# Swapping side chains on a minibinder for a monooxygenase

The target is an antibiotic biosynthesis monooxygenase from Streptosporangiales, or possibly one domain of it. Its binding site spans loops, strands and a little helix, mixing hydrophobic side chains with charged ones and exposed backbone.

Target sequence: MAATLMRIWRGWTRRSDADAYETYLLRTGLVGYTGVEGNRGVHMTRRDVGDNTEFCLVSLWDSWGAVRSFAGEDPALAVFYPEDDRFLVDRELVVSHYTIFDST

Starting minibinder, 92 residues: ERKVRLLRRFFRLLVEEGAEVARRKDPERSEAFLESIREDFSSLGLNSAPREVADALLRILRAVMSGRVSELSDEEIERARRLAEEHVRRLR

Backbone model:
Amino acid sequence: MAATLMRIWRGWTRRSDADAYETYLLRTGLVGYTGVEGNRGVHMTRRDVGDNTEFCLVSLWDSWGAVRSFAGEDPALAVFYPEDDRFLVDRELVVSHYTIFDST
Amino acid sequence: ERKVRLLRRFFRLLVEEGAEVARRKDPERSEAFLESIREDFSSLGLNSAPREVADALLRILRAVMSGRVSELSDEEIERARRLAEEHVRRLR
């Protein structure tokens, strides 16, 4: 089945915390995406921005039903993980979604 | 100080517009409203808030987006506003 929705979340760490947060995402965050029926993948990316490292998580979904299985009843709101406050100096609390009208 | 005034306006509009969204049940207006809220969270510095403050803000927003603002007590709204103001003042 092809993905129809893209969800984009961004968060920022200090540069000194970036490697630890990346490991944290791979150990705890990744399973949250891939374990949901209707998830079609997630791209976990990073780049340095000034004194911080910006993380951009782009996830792909079959339907709003699949997104709600991941994010809850109000899918525009961010999902919190236990140690987010330990790493994140900033993050999007309201999350963007896009309808995929074409992909190759 | 300027951000605090903008934050107070943000809270007033959030509650007022939420009641309007619930009354109209207009999905298209809800999407525009949500995007406006997302931009305001960024520009007001609310996205950097610690968990306690973020939770309080999102509880208000969940009620607004689902049309259940009446389920919020005045005390919950006031607490969220005060926590947000305290946080914004620390960003200076």

All structures and outcomes here are computed, not measured, so real binding may differ. Each design alters the current lead, the best binder so far, and is compared with it. Swapped residues always belong to the binder.

## Valine in place of Asn47, isoleucine in place of Ala49

Both loop residues hydrogen-bond through their backbones to target Arg91, and Asn47 also bonds to the backbone of target Leu93. How do branched hydrophobic replacements fare?

Result: A large predicted loss, with no reliable binding position. Valine cannot make asparagine's side-chain hydrogen bond, and either swap may distort the loop.

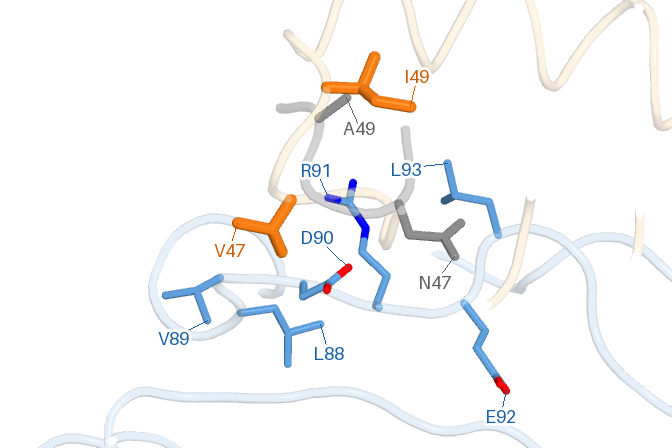
Val47 and Ile49 near target Arg91 and Leu93, with old side chains gray, new ones orange and target residues blue. Dashes in these pictures mark polar contacts in a single prediction; the text goes by what most predictions agree on, which may be fewer bonds.

## Alanine in place of Ser48, leucine in place of Pro50, glutamate in place of Leu58

In the loop, Ser48 contacts target Asp90 and Pro50 grazes target Asp85 and Arg91. Leu58, in helix 3, rests against target Phe80 and Leu93. What happens when all three change?

Result: The design is predicted to bind far worse, and its placement is uncertain. Burying glutamate's charge against hydrophobic residues is a plausible cause.

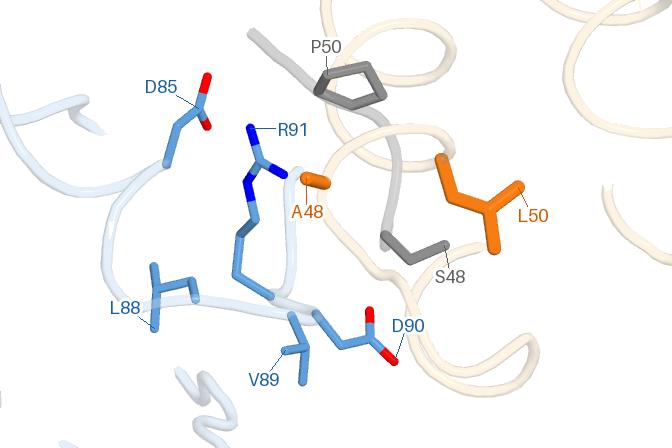
Ala48 and Leu50 near target Asp85, Asp90 and Arg91.

## Phenylalanine in place of Asn47, histidine in place of Arg68

Asn47 bonds to the target's backbone, while loop residue Arg68 has no consistent partner. Does a ring suit position 47?

Result: Predicted binding falls sharply, leaving no dependable complex. Like valine, phenylalanine lacks the amide that reaches target Leu93, which may matter.

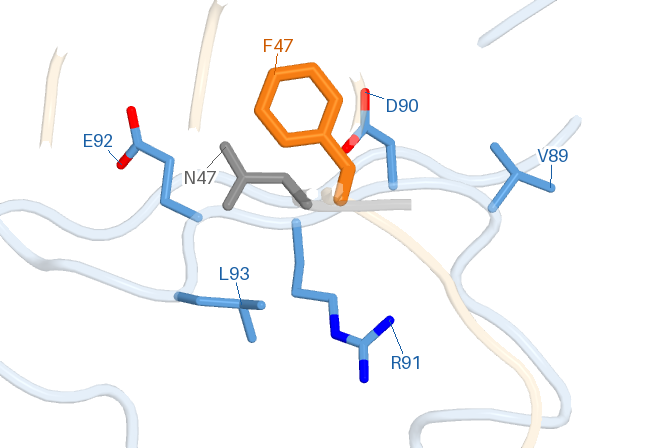
Phe47 near target Arg91, Glu92 and Leu93.

## Tryptophan in place of Arg38, tyrosine in place of Ser48

Arg38, in helix 2, forms a salt bridge with target Glu92 and contacts Val94 and Ser96, close to the target's similarly charged Arg10. Ser48 meets target Asp90. What do aromatics do here?

Result: They bring a large predicted loss and no clear docking. Their bulk may be hard to accommodate.

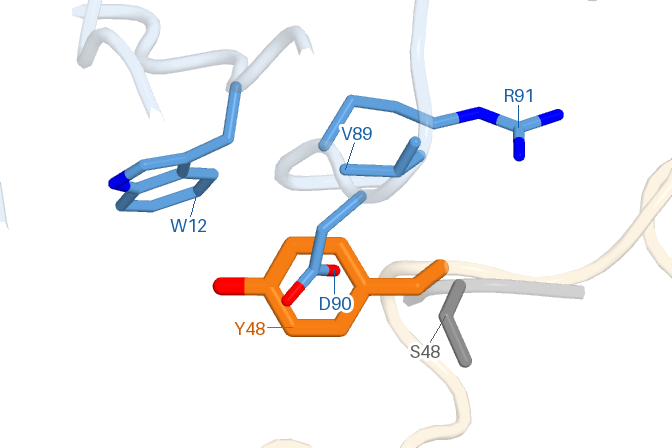
Tyr48 near target Trp12 and Asp90.

## Glutamate in place of Arg24, methionine in place of Arg51, alanine in place of Arg62

Arg24, in helix 1, has no steady contact. In helix 3, Arg51 meets target Phe80 and Asp85, and Arg62 lies against target Asp74 and Leu77. What follows from replacing these arginines?

Result: A predicted gain, making this the current lead. Met51 keeps the Phe80 contact and backbone hydrogen bond to Asp85, and now also nestles against Asp85. Ala62 only brushes its neighbors, and Glu24 stays off the interface. Methionine's flexible, nonpolar chain may fit better, but no swap can be credited alone.

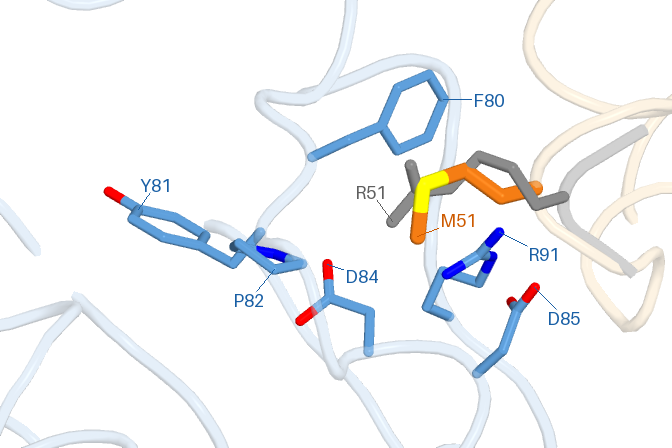
Met51 near target Phe80 and Asp85.

## Isoleucine in place of Phe41, methionine in place of Leu46, aspartate in place of Ala54

Phe41, in helix 2, covers target Leu93 and Val94. Loop residue Leu46 skims Leu93, and Ala54, in helix 3, sits against target Phe80 and Leu93. How does this cluster respond?

Result: Modelled binding is much worse, with no trustworthy arrangement. Aspartate may bury a charge, while isoleucine may cover less than the ring.

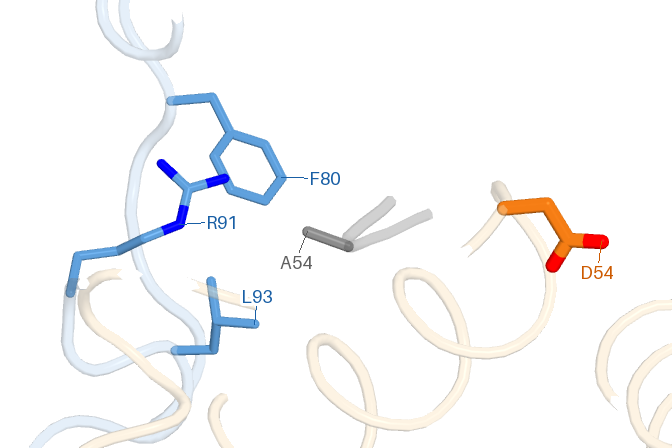
Asp54 near target Phe80, Arg91 and Leu93.

## Glycine in place of Ala49, glutamate in place of Pro50

Ala49's backbone bonds to target Arg91, while Pro50 makes only glancing contact. What does a more flexible loop do?

Result: The predicted loss is large, and the binder's position unresolved. The original pair may hold the loop in shape for hydrogen bonding.

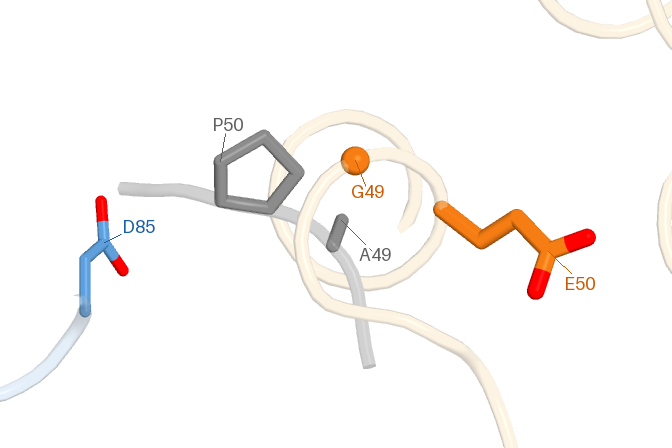
Gly49 and Glu50 near target Asp85.

## Serine in place of Arg38, tyrosine in place of Asn47, asparagine in place of Met51

Arg38 and Asn47 bond to the target backbone at Val94 and Leu93, and Met51 leans on target Phe80. Can other polar groups serve?

Result: This design is predicted to bind far worse, without a credible interface. Serine may be too short, and asparagine too polar beside Phe80.

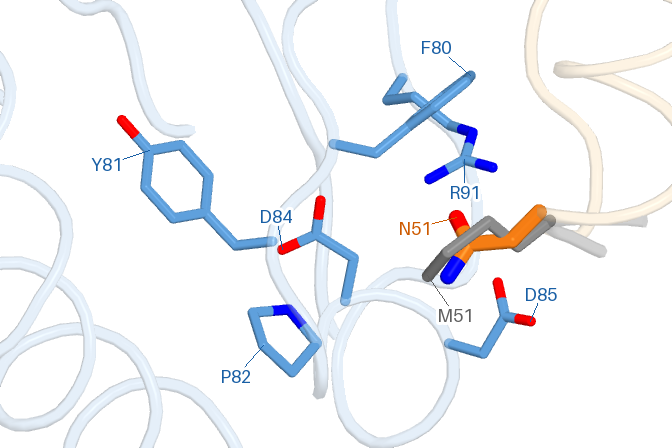
Asn51 near target Phe80 and Asp85.

## Glutamine in place of Ala49, tyrosine in place of Met51, methionine in place of Asp55

Ala49 bonds to target Arg91. Met51 contacts target Phe80, which Asp55, a helical turn away, hardly reaches. How do larger side chains fare?

Result: A steep predicted loss, with no settled placement. Crowding is possible, but there are no reliable contacts to confirm it.

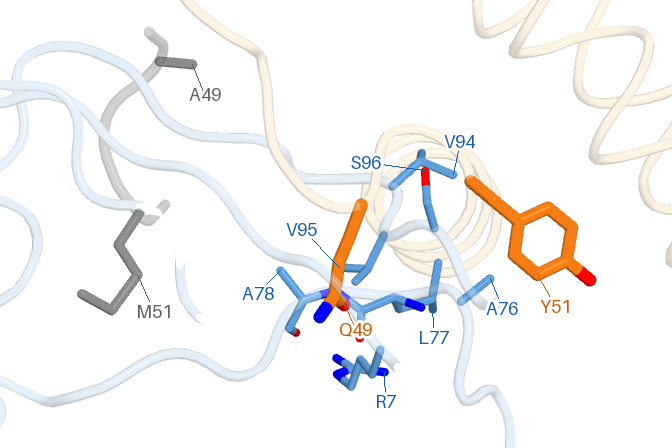
Tyr51 and Gln49, with target residues including Leu77 and Val94.

## Glutamine in place of Arg38, arginine in place of Phe41, lysine in place of Met51

Arg38 and Phe41 share target Val94, while Met51 meets target Phe80 and Asp85. What if the positive charges are rearranged?

Result: Expected binding drops greatly, and the docking is doubtful. Arginine at 41 probably suits the hydrophobic surface poorly.

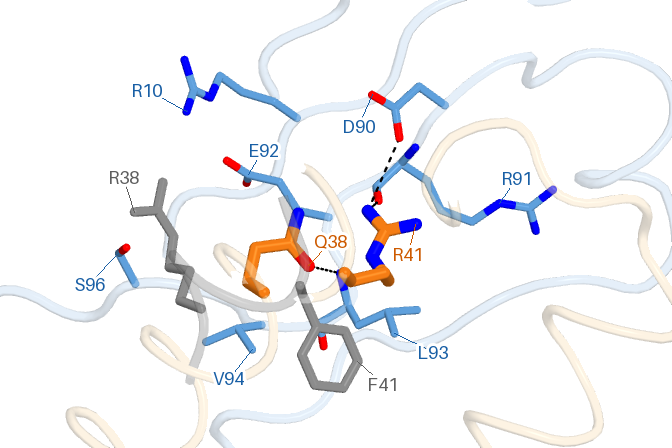
Gln38 and Arg41, with target Glu92, Leu93 and Val94.

## Threonine in place of Arg38, lysine in place of Leu46, tyrosine in place of Leu61

Arg38 reaches target Glu92, Val94 and Ser96, Leu46 brushes target Leu93, and Leu61, in helix 3, touches target Leu77. What do these scattered swaps do?

Result: They produce a large predicted loss and no convincing complex. Shorter reach at 38, charge at 46 or bulk at 61 could each contribute.

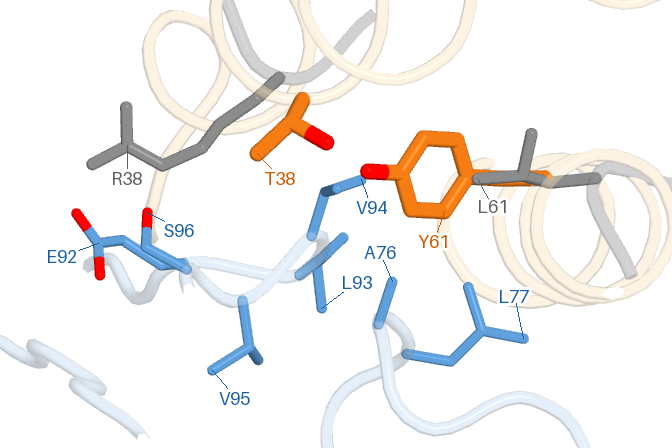
Thr38 and Tyr61 near target Val94 and Leu77.

## Leucine in place of Val15, glutamate in place of Asp40

Neither Val15, in helix 1, nor Asp40, in helix 2, consistently touches the target. Do swaps there matter?

Result: The design is predicted to bind better and becomes the current lead. Neither new residue makes a steady contact, so direct interactions don't explain the gain. Both favor helices more than their predecessors and may steady the fold.

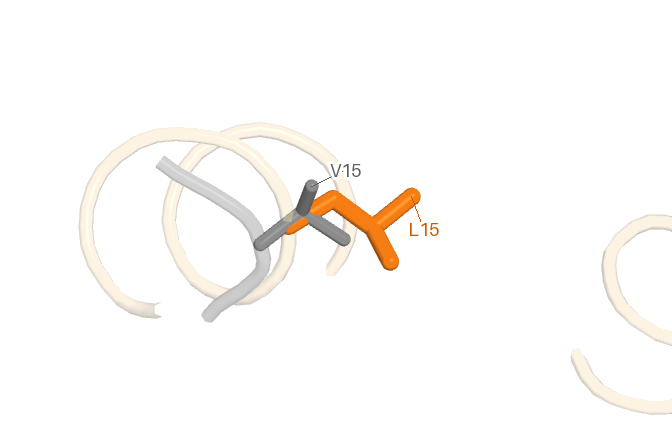
Leucine in place of Val15, with no target residue near enough to draw.

## Aspartate in place of Leu34, leucine in place of Ala54, phenylalanine in place of Leu58

Leu34, in helix 2, now touches target Ala76 and Val94, while Ala54 and Leu58 share target Phe80 and Leu93. How do added charge and bulk fare?

Result: Predicted binding is far weaker, with no well-defined fit. Aspartate faces nonpolar partners, and the larger pair may overfill the interface.

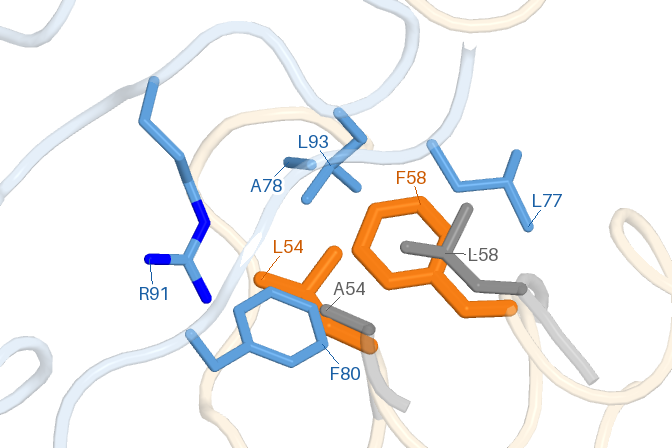
Phe58 and Leu54 near target Phe80 and Leu93.

## Isoleucine in place of Ala49, serine in place of Pro50, glutamine in place of Leu58

Ala49 and Pro50 lie by target Arg91, and Leu58 contacts target Leu77, Phe80 and Leu93. Does a neutral polar group suit position 58?

Result: A large predicted loss leaves the interface undefined. Glutamine may match that oily patch poorly, though the loop swaps could also be responsible.

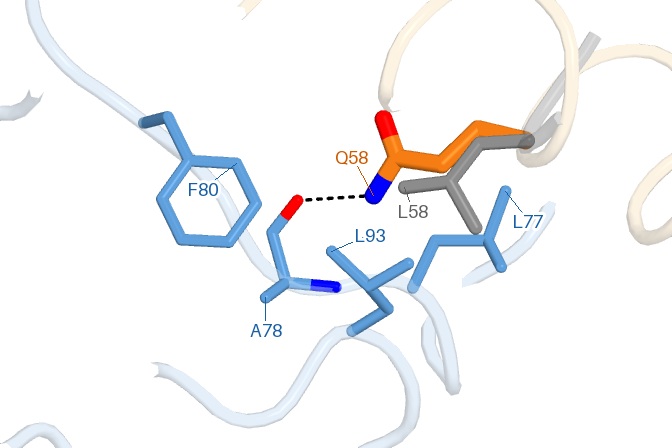
Gln58 with target Leu77, Phe80 and Leu93.

## Proline in place of Arg38, glycine in place of Leu61, lysine in place of Arg68

Arg38 now contacts only target Val94, Leu61 meets target Leu77, and Arg68 has no regular partner. What do proline and glycine do within helices?

Result: The binder is predicted to bind much worse and cannot be placed reliably. Both residues tend to destabilize helices, a likely factor.

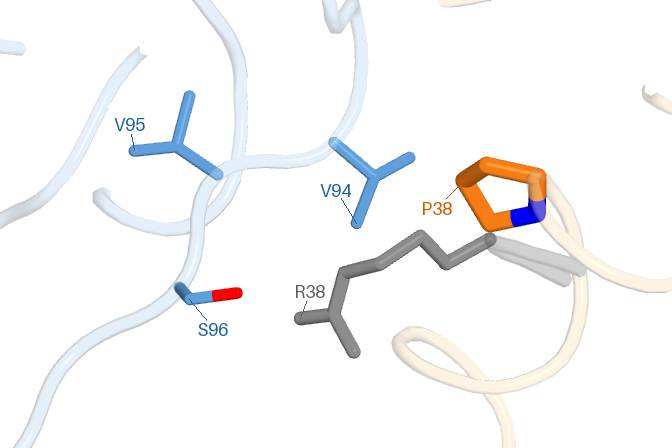
Pro38 near target Val94, Val95 and Ser96.

## Glutamate in place of both Leu34 and Phe41, arginine in place of Leu58

Together these residues cover target Ala76, Leu77, Phe80, Leu93 and Val94. Can charged side chains take over?

Result: The predicted loss is severe, with no dependable docking. Charges probably give up water here without finding compensating partners.

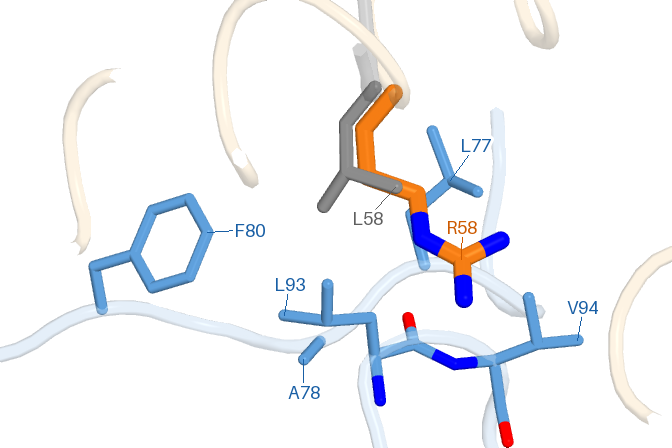
Arg58 near target Leu77, Phe80 and Leu93.

## Tyrosine in place of Phe41, glutamine in place of Ala49, phenylalanine in place of Leu58

Phe41 and Leu58 both touch target Leu93, and Ala49 bonds to target Arg91. What happens when each grows?

Result: Computed binding is far worse, and the binder's orientation unclear. The interface may lack room, though no single swap is isolated.

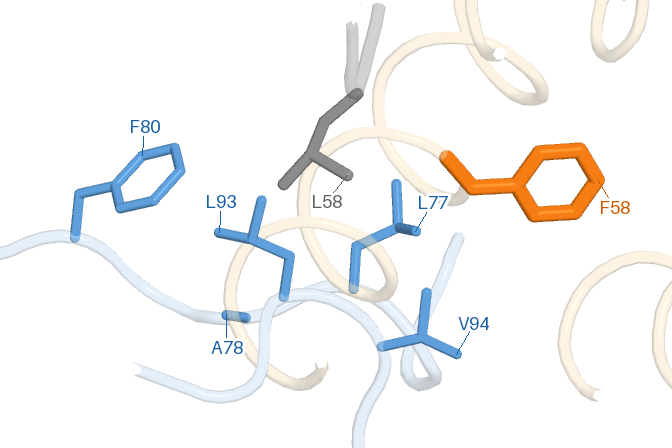
Phe58 near target Leu77, Phe80 and Leu93.

## Phenylalanine in place of Leu34, leucine in place of both Ile37 and Met51

Leu34 meets target Ala76 and Val94, its helix neighbor Ile37 grazes Val94, and Met51 rests on target Phe80 and Asp85. Are hydrophobic residues interchangeable here?

Result: A large predicted loss, although the binder still docks. Phe34 loses Val94, Leu37 still grazes it, and Leu51 keeps only the backbone bond to Asp85. Binder Asn47 and Ser48 lose hydrogen bonds to target Leu93 and Asp90, and Ala54 leaves Phe80. Arg38 regains its salt bridge to target Glu92, near target Arg10. Altered side-chain shapes may shift the whole binder.

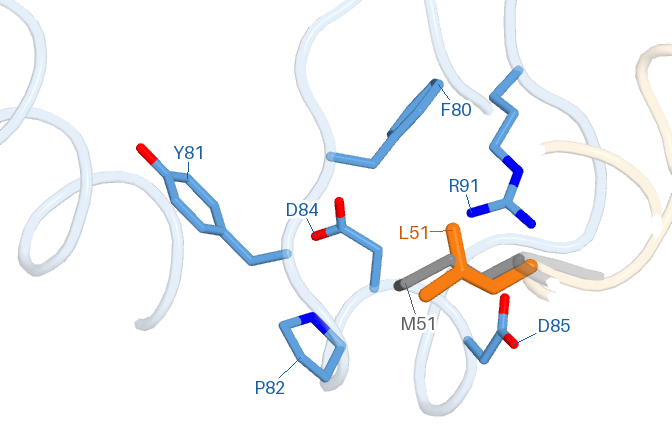
Leu51 with target Phe80 and Asp85.

## Isoleucine in place of Arg38, alanine in place of Ser66

Arg38 lies against target Val94 and bonds to its backbone, while Ser66, in helix 3, has no lasting contact. Does a hydrophobic residue suit position 38?

Result: Predicted binding falls a long way, with no reliable complex. Isoleucine's inability to make that hydrogen bond is a plausible reason.

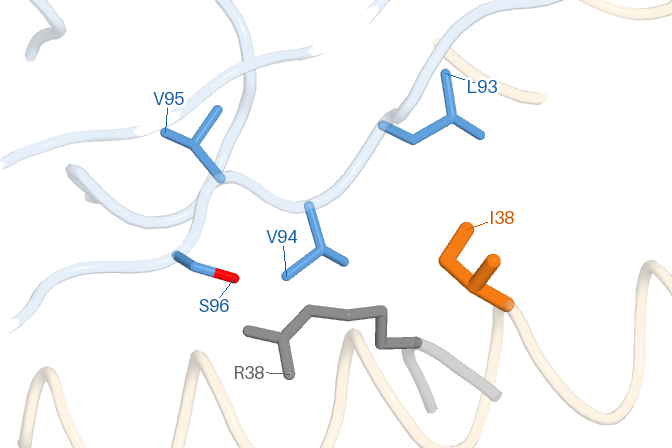
Ile38 with target Leu93, Val94 and Ser96.

## The final design

The best design carries leucine in place of Val15, glutamate in place of both Arg24 and Asp40, methionine in place of Arg51 and alanine in place of Arg62. It is predicted to bind far better than the start, with a confidently modelled interface.

Final sequence: ERKVRLLRRFFRLLLEEGAEVAREKDPERSEAFLESIREEFSSLGLNSAPMEVADALLRILAAVMSGRVSELSDEEIERARRLAEEHVRRLR

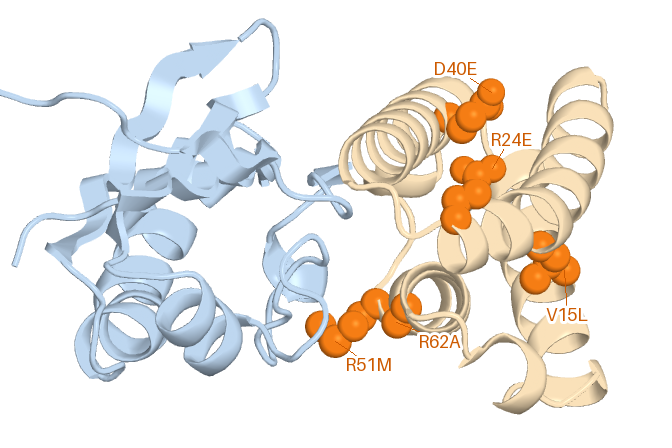
The final complex, with the target pale blue, the binder pale orange and swapped side chains as orange spheres.

## What this target wants from a binder

The predictions favor closely fitted nonpolar side chains: binder Leu34 and Phe41 around target Val94, and binder Met51, a small Ala54, Leu58 and Leu61 across target Leu77, Phe80 and Leu93. They also favor hydrogen bonds to the target's backbone, from the long Arg38 and the amide of Asn47. The compact Ser48, Ala49 and Pro50 appear to shape the binder's loop against target Asp90 and Arg91.

Designs that add charge or bulk to the hydrophobic cluster, alter that loop, replace Arg38 or put helix breakers at the interface are all disfavored, and even similar hydrophobic replacements can bring a predicted loss. Because every design combines swaps, these preferences are firmer as a pattern than for any one position.